Interviewer: The target is a serine aminopeptidase S33 domain-containing protein from Bacillota.

Target sequence: MRLMMLYGVNCTKDVWNHIVPYFKNFEIDYVEYPHEITSTAKKVDDITEWVYKNYNQHHYDAIIGHSLGGIIAMQLITKYKMKVDKLIYLDTNLKPANKFYRNLMTQKNMEKYGVSILQILNKERRFYTDELLESIQVDFDYTNLVNEIPQNIYAIYGDRGMPEYPNKIQDLNLSPQTLSNLNLVFIHNSCHMIMVENPKQLSEVIKKILEAK

Starting antibody Fv, numbered sequentially along each chain: VH: EVQLQESGPSLVKPSQTLSLTCSVTGDSVTRNEWSWIRKFPGNKLEYMGYIGREGDTDYHPSLKSRISITRDTSKNQYYLQLNSVTTEDTATYYCASDDLNVWGAGTTVTVSS VL: DIVLTQSPATLSVTPGDSVSLSCRASQSIVLFLHWYQQKSHESPRLLIKYTLLLQSGIPSRFSGSGSGTDFTLSINSVETEDFGMYFCQQDSEWPETFGGGTKLEIK

The two are predicted to dock like this:
Amino acid sequence: MRLMMLYGVNCTKDVWNHIVPYFKNFEIDYVEYPHEITSTAKKVDDITEWVYKNYNQHHYDAIIGHSLGGIIAMQLITKYKMKVDKLIYLDTNLKPANKFYRNLMTQKNMEKYGVSILQILNKERRFYTDELLESIQVDFDYTNLVNEIPQNIYAIYGDRGMPEYPNKIQDLNLSPQTLSNLNLVFIHNSCHMIMVENPKQLSEVIKKILEAK
Amino acid sequence: EVQLQESGPSLVKPSQTLSLTCSVTGDSVTRNEWSWIRKFPGNKLEYMGYIGREGDTDYHPSLKSRISITRDTSKNQYYLQLNSVTTEDTATYYCASDDLNVWGAGTTVTVSS
Amino acid sequence: DIVLTQSPATLSVTPGDSVSLSCRASQSIVLFLHWYQQKSHESPRLLIKYTLLLQSGIPSRFSGSGSGTDFTLSINSVETEDFGMYFCQQDSEWPETFGGGTKLEIK
């Protein structure tokens, strides 16, 4: 199986380090965006174009996109028609979501990983334009991409340590039409940084998705 | 772009109810959590409470017996009511979006006879 | 309630100076400490979230450090537009609370 991994804004490929051991028998492209590309990008499409130009040679059994990486994954399929069987995104908001989805990490995970993660985010932030950041953090709507994707879309979110929260789906602010095109999955005891916070359960869920028809 | 604007009286007599309005533009009042914060003379800030997406509220414990935060979705506004005010309630009152990212300009309320 | 104690109450400096503003919490708040600036006749402006994360549009001369109970906002080479009030705020536990502020003023 061949996979592509796309990290989110202000990250590096090191965010995947905790899941790597679970995928030892997979061929995985851990994409790393050059700073000369991100520092000049004014819209997500500019990064997506670079990814396509450098990774268009293979058929992928799945593309897995975290946050910004989820939008890139959808554009690779819709705009560039990349050969991809399944789309998985991790804590990607297609529109501005409610407060429940805005936490970076649980309090316990912030205590354990917070300094190292926040230092990476702060260091990498300087290699992104304010215009690009606004297009994915402030006033945006990428829900039309979902309607253009014929593949199964798996939307994975952290449960924020509140598995019985009654409004977790409503707080995504997605129309019933958009939701009907998504297979929603929730990972325990994680917020935005799912691959750092609960790599074991995330990996189990991804493998189950890859086995499904 | 989300914008917030406070409105209401600048002078309220002791024992009366202070009522303030926050007008929201650029977002729906039902799509976010919305807060009231006040700044006392001497620059002390107090988070008073919030109203959530479903109309649920939570209030600072010291205010819980006399505060009410409500909203009107048809007007895209939310409100502060503070009962039984004293001179100690003299402050600049701010409305703000969730996580305190967007603030109104503030309105100064004096409680005096 | 978690008490945030800011020091000094007033800091008088000349433009070009580098300064540090302190915020101390009455119990551990991990990294859930946020910094705001408020200039005269303006509303508060978020500078730093989660102790370390510089917000969009905020100059790189601002930085934050600390964890647990002791936190610092640093301004490297103060500019004239930096004078005003600085507040720390926590959201680790309800109710959310603010520090008493530090006034940064021209010497």

Designer: All structures and binding outcomes here are computed predictions, and none comes from an assay.

Interviewer: The first mutant changes H:arginine 53 to tyrosine in CDR-H2 and L:phenylalanine 32 to isoleucine in CDR-L1. How does it fare?

Designer: It is predicted to bind far worse. H:Arg53 forms a salt bridge with the target's Asp171, while L:Phe32 packs against Gln107 and Met110. Residues without a heavy or light prefix are always the target's. Tyrosine lacks the charge and isoleucine the broad ring, but the mutant has no reliable pose to show which matters.

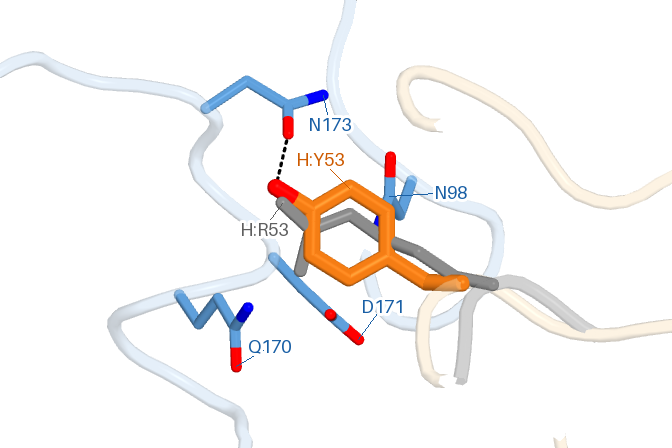
H:arginine 53 to tyrosine near Asn98, Gln170, Asp171 and Asn173, with the old side chain gray, the new orange and target residues blue. The close-ups each come from a single predicted structure, whose polar contacts are dashed; the discussion ignores those that don't recur across predictions.

Interviewer: What about H:glutamate 54 to tyrosine with L:leucine 53 to glutamine, in CDR-H2 and CDR-L2?

Designer: The calculation strongly disfavors them, and the complex is uncertain. H:Glu54 only grazes Asn167 and Gln170, whereas L:Leu53 rests on Leu121. Polar glutamine may suit that hydrophobic neighbor poorly.

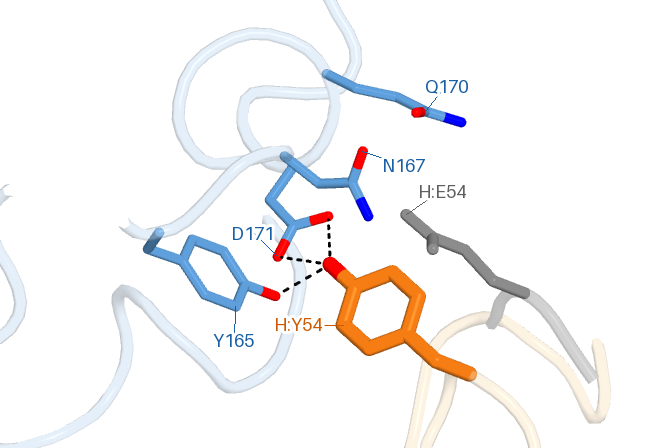
H:glutamate 54 to tyrosine beside Tyr165, Asn167, Gln170 and Asp171.

Interviewer: And H:glutamate 33 to asparagine in CDR-H1, with L:valine 30 to proline?

Designer: That is predicted to be very damaging, with no dependable pose. Neutral asparagine cannot reproduce H:Glu33's salt bridge to Lys99, and proline might distort the loop where L:Val30 meets Met110 and Glu111.

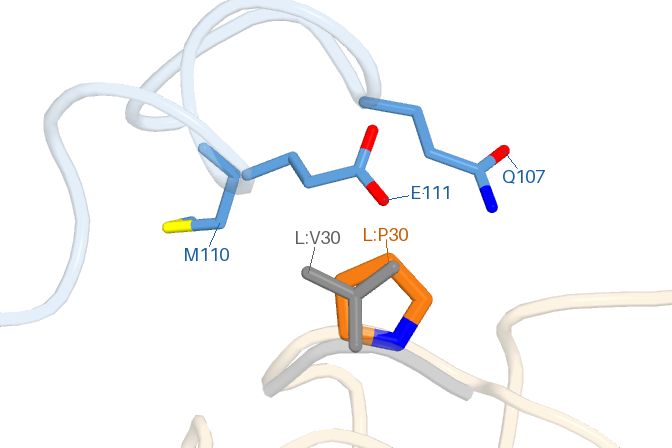
L:valine 30 to proline, overlaid on the parent's pose, near Gln107, Met110 and Glu111.

Interviewer: Suppose L:phenylalanine 32 to isoleucine is paired with L:glutamate 96 to aspartate in CDR-L3?

Designer: Predicted binding is much worse, and placement is unreliable. L:Glu96 only brushes Lys99, and aspartate keeps its charge, so I suspect the loss of the ring against Gln107 and Met110.

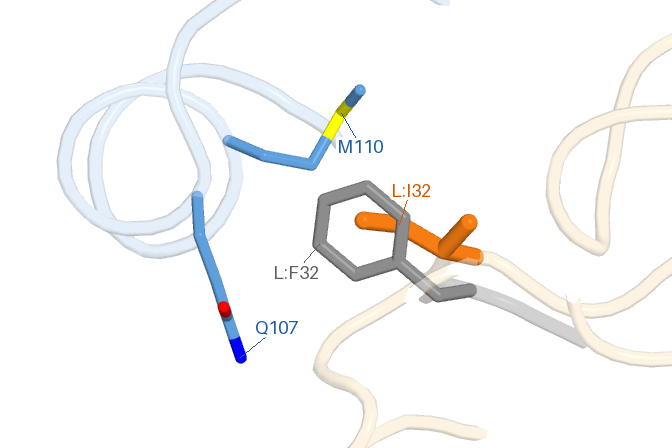
L:phenylalanine 32 to isoleucine beside Gln107 and Met110.

Interviewer: How about L:phenylalanine 32 to aspartate and L:tyrosine 50 to phenylalanine?

Designer: Together they are predicted to be very harmful, leaving no trustworthy pose. L:Tyr50, in CDR-L2, lies against Leu104, Met110 and Leu118. Phenylalanine preserves its ring, so putting aspartate's charge beside nonpolar Met110 seems the likelier problem.

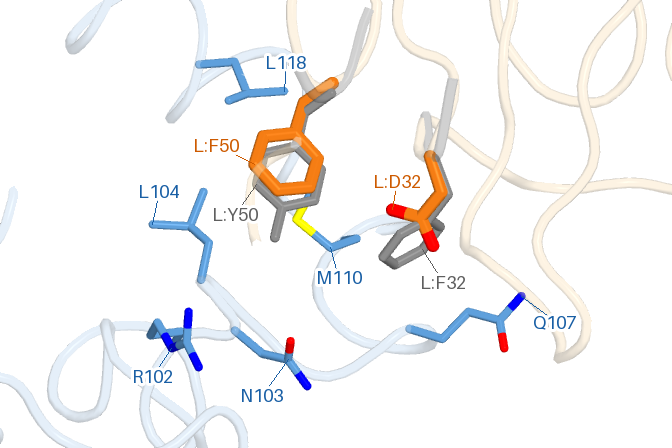
L:tyrosine 50 to phenylalanine and L:phenylalanine 32 to aspartate near Arg102, Asn103, Leu104, Gln107, Met110 and Leu118.

Interviewer: What happens with H:glutamate 33 to aspartate and H:glycine 52 to lysine?

Designer: The calculation favors this mutant, which replaces the starting design as the parent sequence. The contacts don't explain why. The shorter H:Asp33 gives up the Lys99 salt bridge and only skims Asn98 and Lys99. H:Lys52, like the glycine, has no stable partner, and H:Glu54 now sits near the similarly charged Asp171.

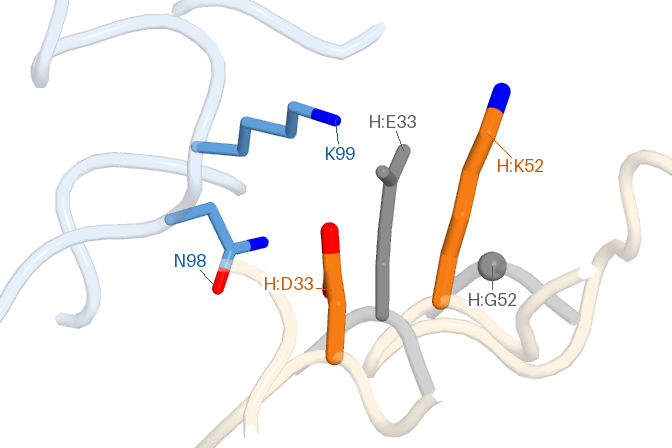
H:glutamate 33 to aspartate and H:glycine 52 to lysine, with Asn98 and Lys99.

Interviewer: On that parent, what about L:phenylalanine 32 to aspartate with L:leucine 52 to methionine?

Designer: It is predicted to bind far worse. L:Met52 retains leucine's packing on Leu118 and backbone hydrogen bond to Asn122, but L:Asp32 loses hold of Gln107 and Met110. That points toward the missing ring, without isolating it.

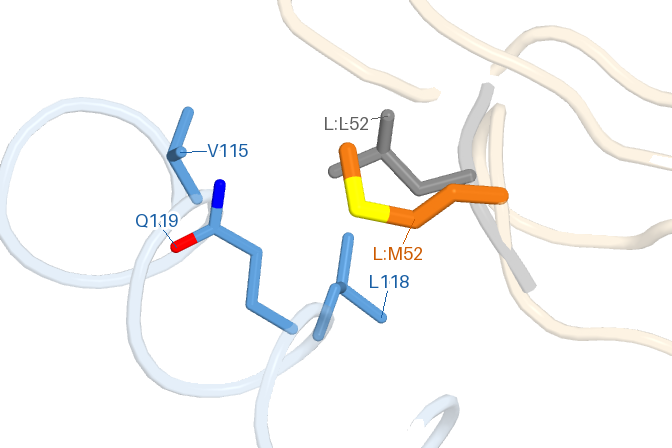
L:leucine 52 to methionine beside Val115, Leu118 and Gln119.

Interviewer: And H:asparagine 32 to tyrosine with L:leucine 31 to histidine?

Designer: They are heavily disfavored by the calculation, with no credible pose. H:Asn32 hydrogen-bonds to Arg102, and L:Leu31 fits against Met110, Gly114 and Val115. Tyrosine may be too bulky for the first site, or histidine ill-shaped for the second.

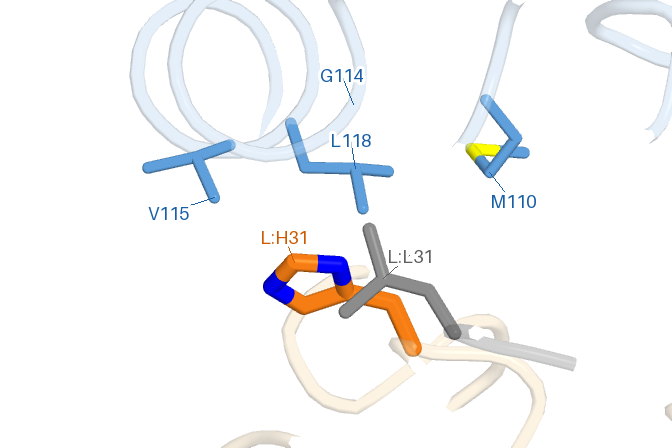
L:leucine 31 to histidine near Met110, Gly114, Val115 and Leu118.

Interviewer: What do L:leucine 54 to aspartate and L:glutamate 96 to tyrosine do?

Designer: They are predicted to be harmful. L:Asp54 keeps the backbone hydrogen bond to Asn122 and packs there, but loses leucine's packing and backbone bond with Arg125, despite its complementary charge. L:Glu96 bridges to Lys99 in this parent, while tyrosine finds no lasting contact. H:Arg53's hydrogen bond to Asn173 also disappears.

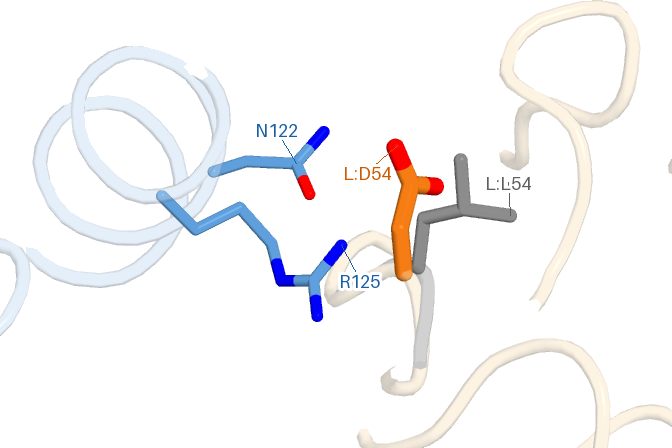
L:leucine 54 to aspartate beside Asn122 and Arg125.

Interviewer: How does L:phenylalanine 32 to glutamine fare with L:leucine 53 to phenylalanine?

Designer: Binding is predicted to be much worse, and the pose is unresolved. Glutamine removes the aromatic surface facing Gln107 and Met110, while a rigid ring may not fit where L:Leu53 meets Leu121 and Asn122.

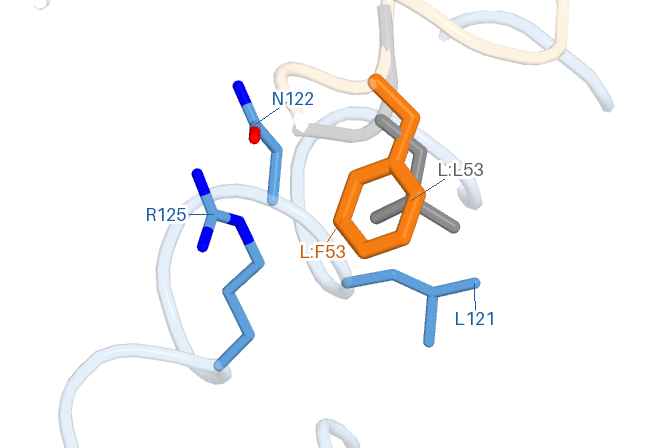
L:leucine 53 to phenylalanine near Leu121, Asn122 and Arg125.

Interviewer: And H:arginine 53 to leucine with L:valine 30 to threonine?

Designer: This mutant is predicted to bind worse. H:Leu53 still touches Asn98 but loses arginine's packing and hydrogen bond with Asn173. L:Thr30 keeps Glu111 and loses Met110, plausibly because a hydroxyl replaces one of valine's methyl groups.

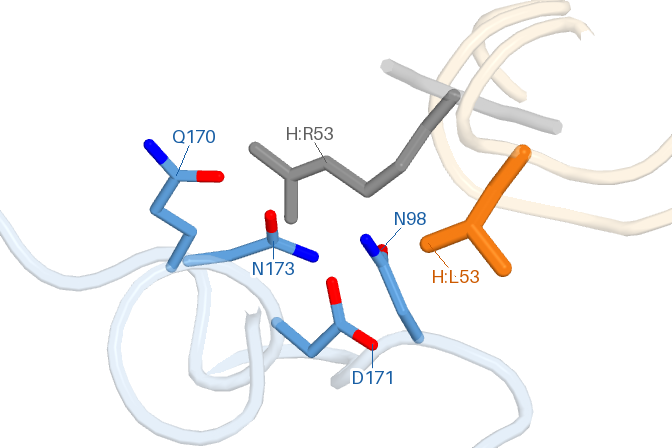
H:arginine 53 to leucine near Asn98, Gln170, Asp171 and Asn173.

Interviewer: What about L:leucine 52 to glycine and L:serine 92 to asparagine?

Designer: The pair is predicted to be severely damaging and cannot be placed reliably. Glycine removes the side chain covering Leu118 and may loosen the backbone that bonds to Asn122. The longer asparagine could also upset L:Ser92's hydrogen bond to Gln107.

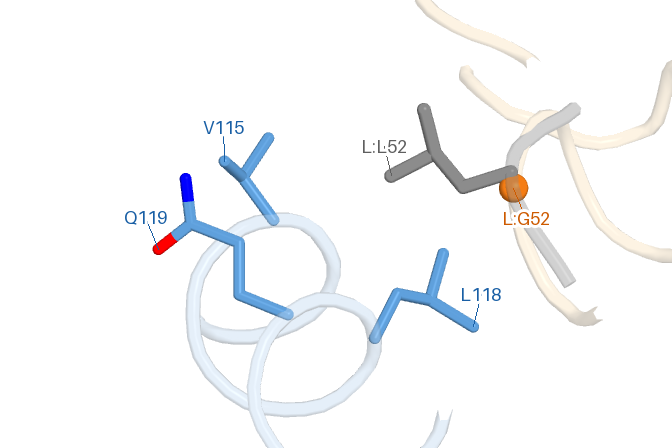
L:leucine 52 to glycine beside Val115, Leu118 and Gln119.

Interviewer: Suppose we take L:leucine 31 to phenylalanine and L:glutamine 55 to tryptophan?

Designer: The calculation strongly disfavors that, offering no firm pose. L:Gln55 only grazes Arg125, though tryptophan adds considerable bulk. L:Leu31 sits against a helix at Gly114, where a flat ring, whether phenylalanine or histidine, may fit less well.

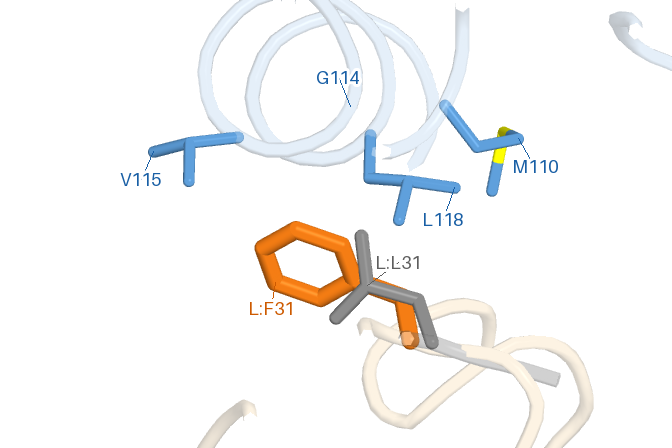
L:leucine 31 to phenylalanine near Met110, Gly114, Val115 and Leu118.

Interviewer: And H:arginine 31 to proline with L:glutamine 55 to methionine?

Designer: These are predicted to be advantageous, and both enter the parent sequence. H:Arg31 merely brushes Asn98, whereas proline packs against Pro96 and Asn173 and may stiffen CDR-H1. L:Met55 stays as marginal to Arg125 as glutamine, so proline is the likelier contributor, though neither appears alone.

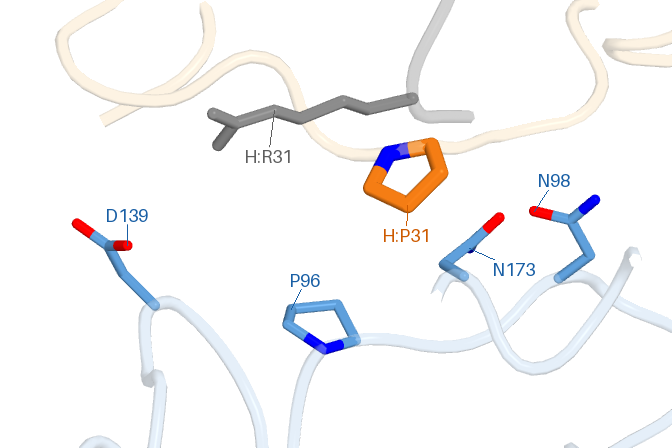
H:arginine 31 to proline near Pro96, Asn98, Asp139 and Asn173.

Interviewer: What about H:glycine 26 to tyrosine with H:asparagine 32 to serine?

Designer: This mutant is predicted to bind better and becomes the parent sequence. Neither residue at H:26 holds a target contact. H:Ser32 keeps the Arg102 hydrogen bond, adds one to Ala97's backbone and packs on Asn98, perhaps because its small size lets the loop settle closer. H:Pro31 loses Asn173, but H:Val29 reaches Asp139, and salt bridges join H:Asp33 to Arg102 and H:Lys52 to Asp171. The credit belongs to the pair.

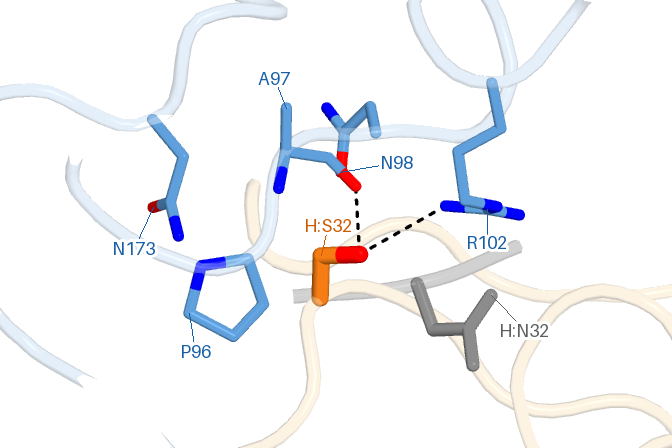
H:asparagine 32 to serine among Pro96, Ala97, Asn98, Arg102 and Asn173.

Interviewer: How do H:aspartate 33 to tyrosine and L:tyrosine 50 to histidine compare?

Designer: Their predicted binding is far worse. H:Tyr33 simply leans on Lys99, giving up aspartate's hydrogen bond to that residue's backbone and its Arg102 salt bridge. The smaller, more polar L:His50 keeps Met110 and Leu118 but loses Leu104. Either loss could be costly.

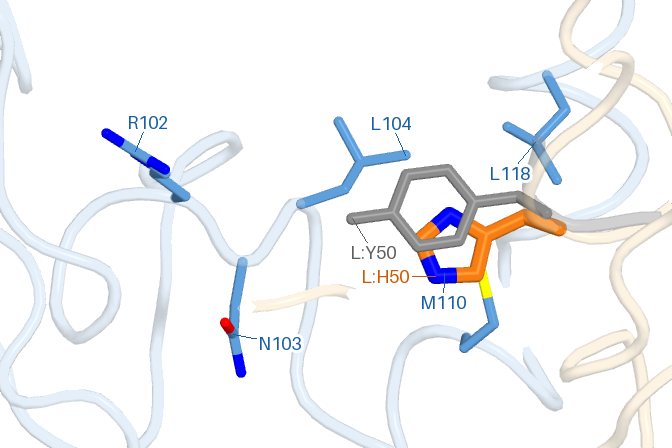
L:tyrosine 50 to histidine near Arg102, Asn103, Leu104, Met110 and Leu118.

Interviewer: And H:serine 32 to isoleucine with L:leucine 52 to glutamine?

Designer: The calculation disfavors them. Lacking a hydroxyl, H:Ile32 trades the contacts with Ala97, Asn98 and Arg102 for packing on Pro96, and H:Asp33's salt bridge also goes. L:Gln52 retains Leu118 and the backbone bond to Asn122, but loses leucine's contact with Val115.

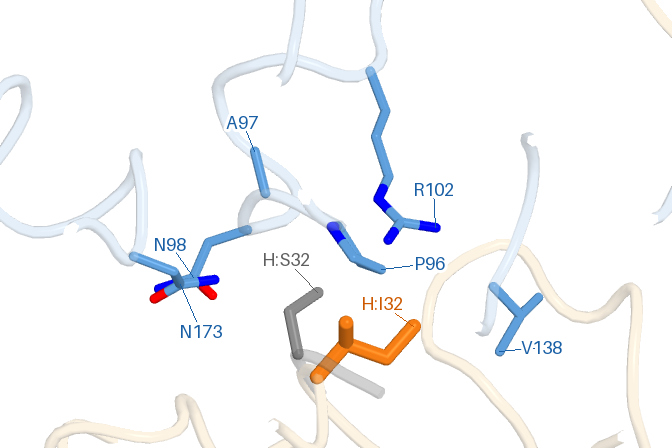
H:serine 32 to isoleucine near Pro96, Ala97, Asn98, Arg102, Val138 and Asn173.

Interviewer: Which design comes out best overall?

Designer: The one carrying H:Tyr26, H:Pro31, H:Ser32, H:Asp33, H:Lys52 and L:Met55. It is predicted to bind far better than the start, with a confidently modelled interface.

Final sequence: VH: EVQLQESGPSLVKPSQTLSLTCSVTYDSVTPSDWSWIRKFPGNKLEYMGYIKREGDTDYHPSLKSRISITRDTSKNQYYLQLNSVTTEDTATYYCASDDLNVWGAGTTVTVSS VL: DIVLTQSPATLSVTPGDSVSLSCRASQSIVLFLHWYQQKSHESPRLLIKYTLLLMSGIPSRFSGSGSGTDFTLSINSVETEDFGMYFCQQDSEWPETFGGGTKLEIK

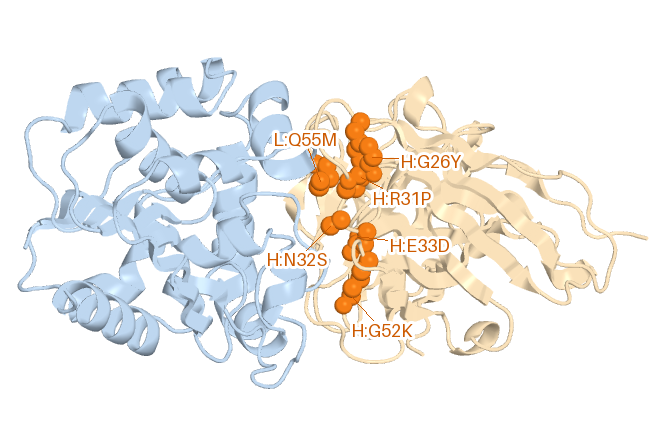
The final complex, with the target pale blue, the binder pale orange and side chains that differ from the start as orange spheres.

Interviewer: So what does this target want from a binder?

Designer: The predictions favor hydrophobic cover for the helical surface from Met110 to Leu121: valine at L:30, leucines at L:31, L:52 and L:53, and aromatic rings at L:32 and L:50. Hydrogen bonds border it, from the CDR-L2 backbone to Asn122 and Arg125, from L:Ser56 to Asp130 and from L:Ser92 to Gln107.

At the target's loops, they favor polar and charged partners. H:Asp33, H:Asp98 and H:Asp99 pair with Arg102, L:Glu96 with Lys99, and H:Lys52 with Asp171. H:Arg53 hydrogen-bonds to Asn173, the small H:Ser32 fits beside Ala97, and H:Ser28 and H:Val29 engage Asp139.

Since every substitution comes paired, individual effects remain inferences. Still, the predictions argue against removing the ring at L:32, putting rings at L:31, adding polarity to the hydrophobic patch, or placing bulky side chains at H:32 and H:33.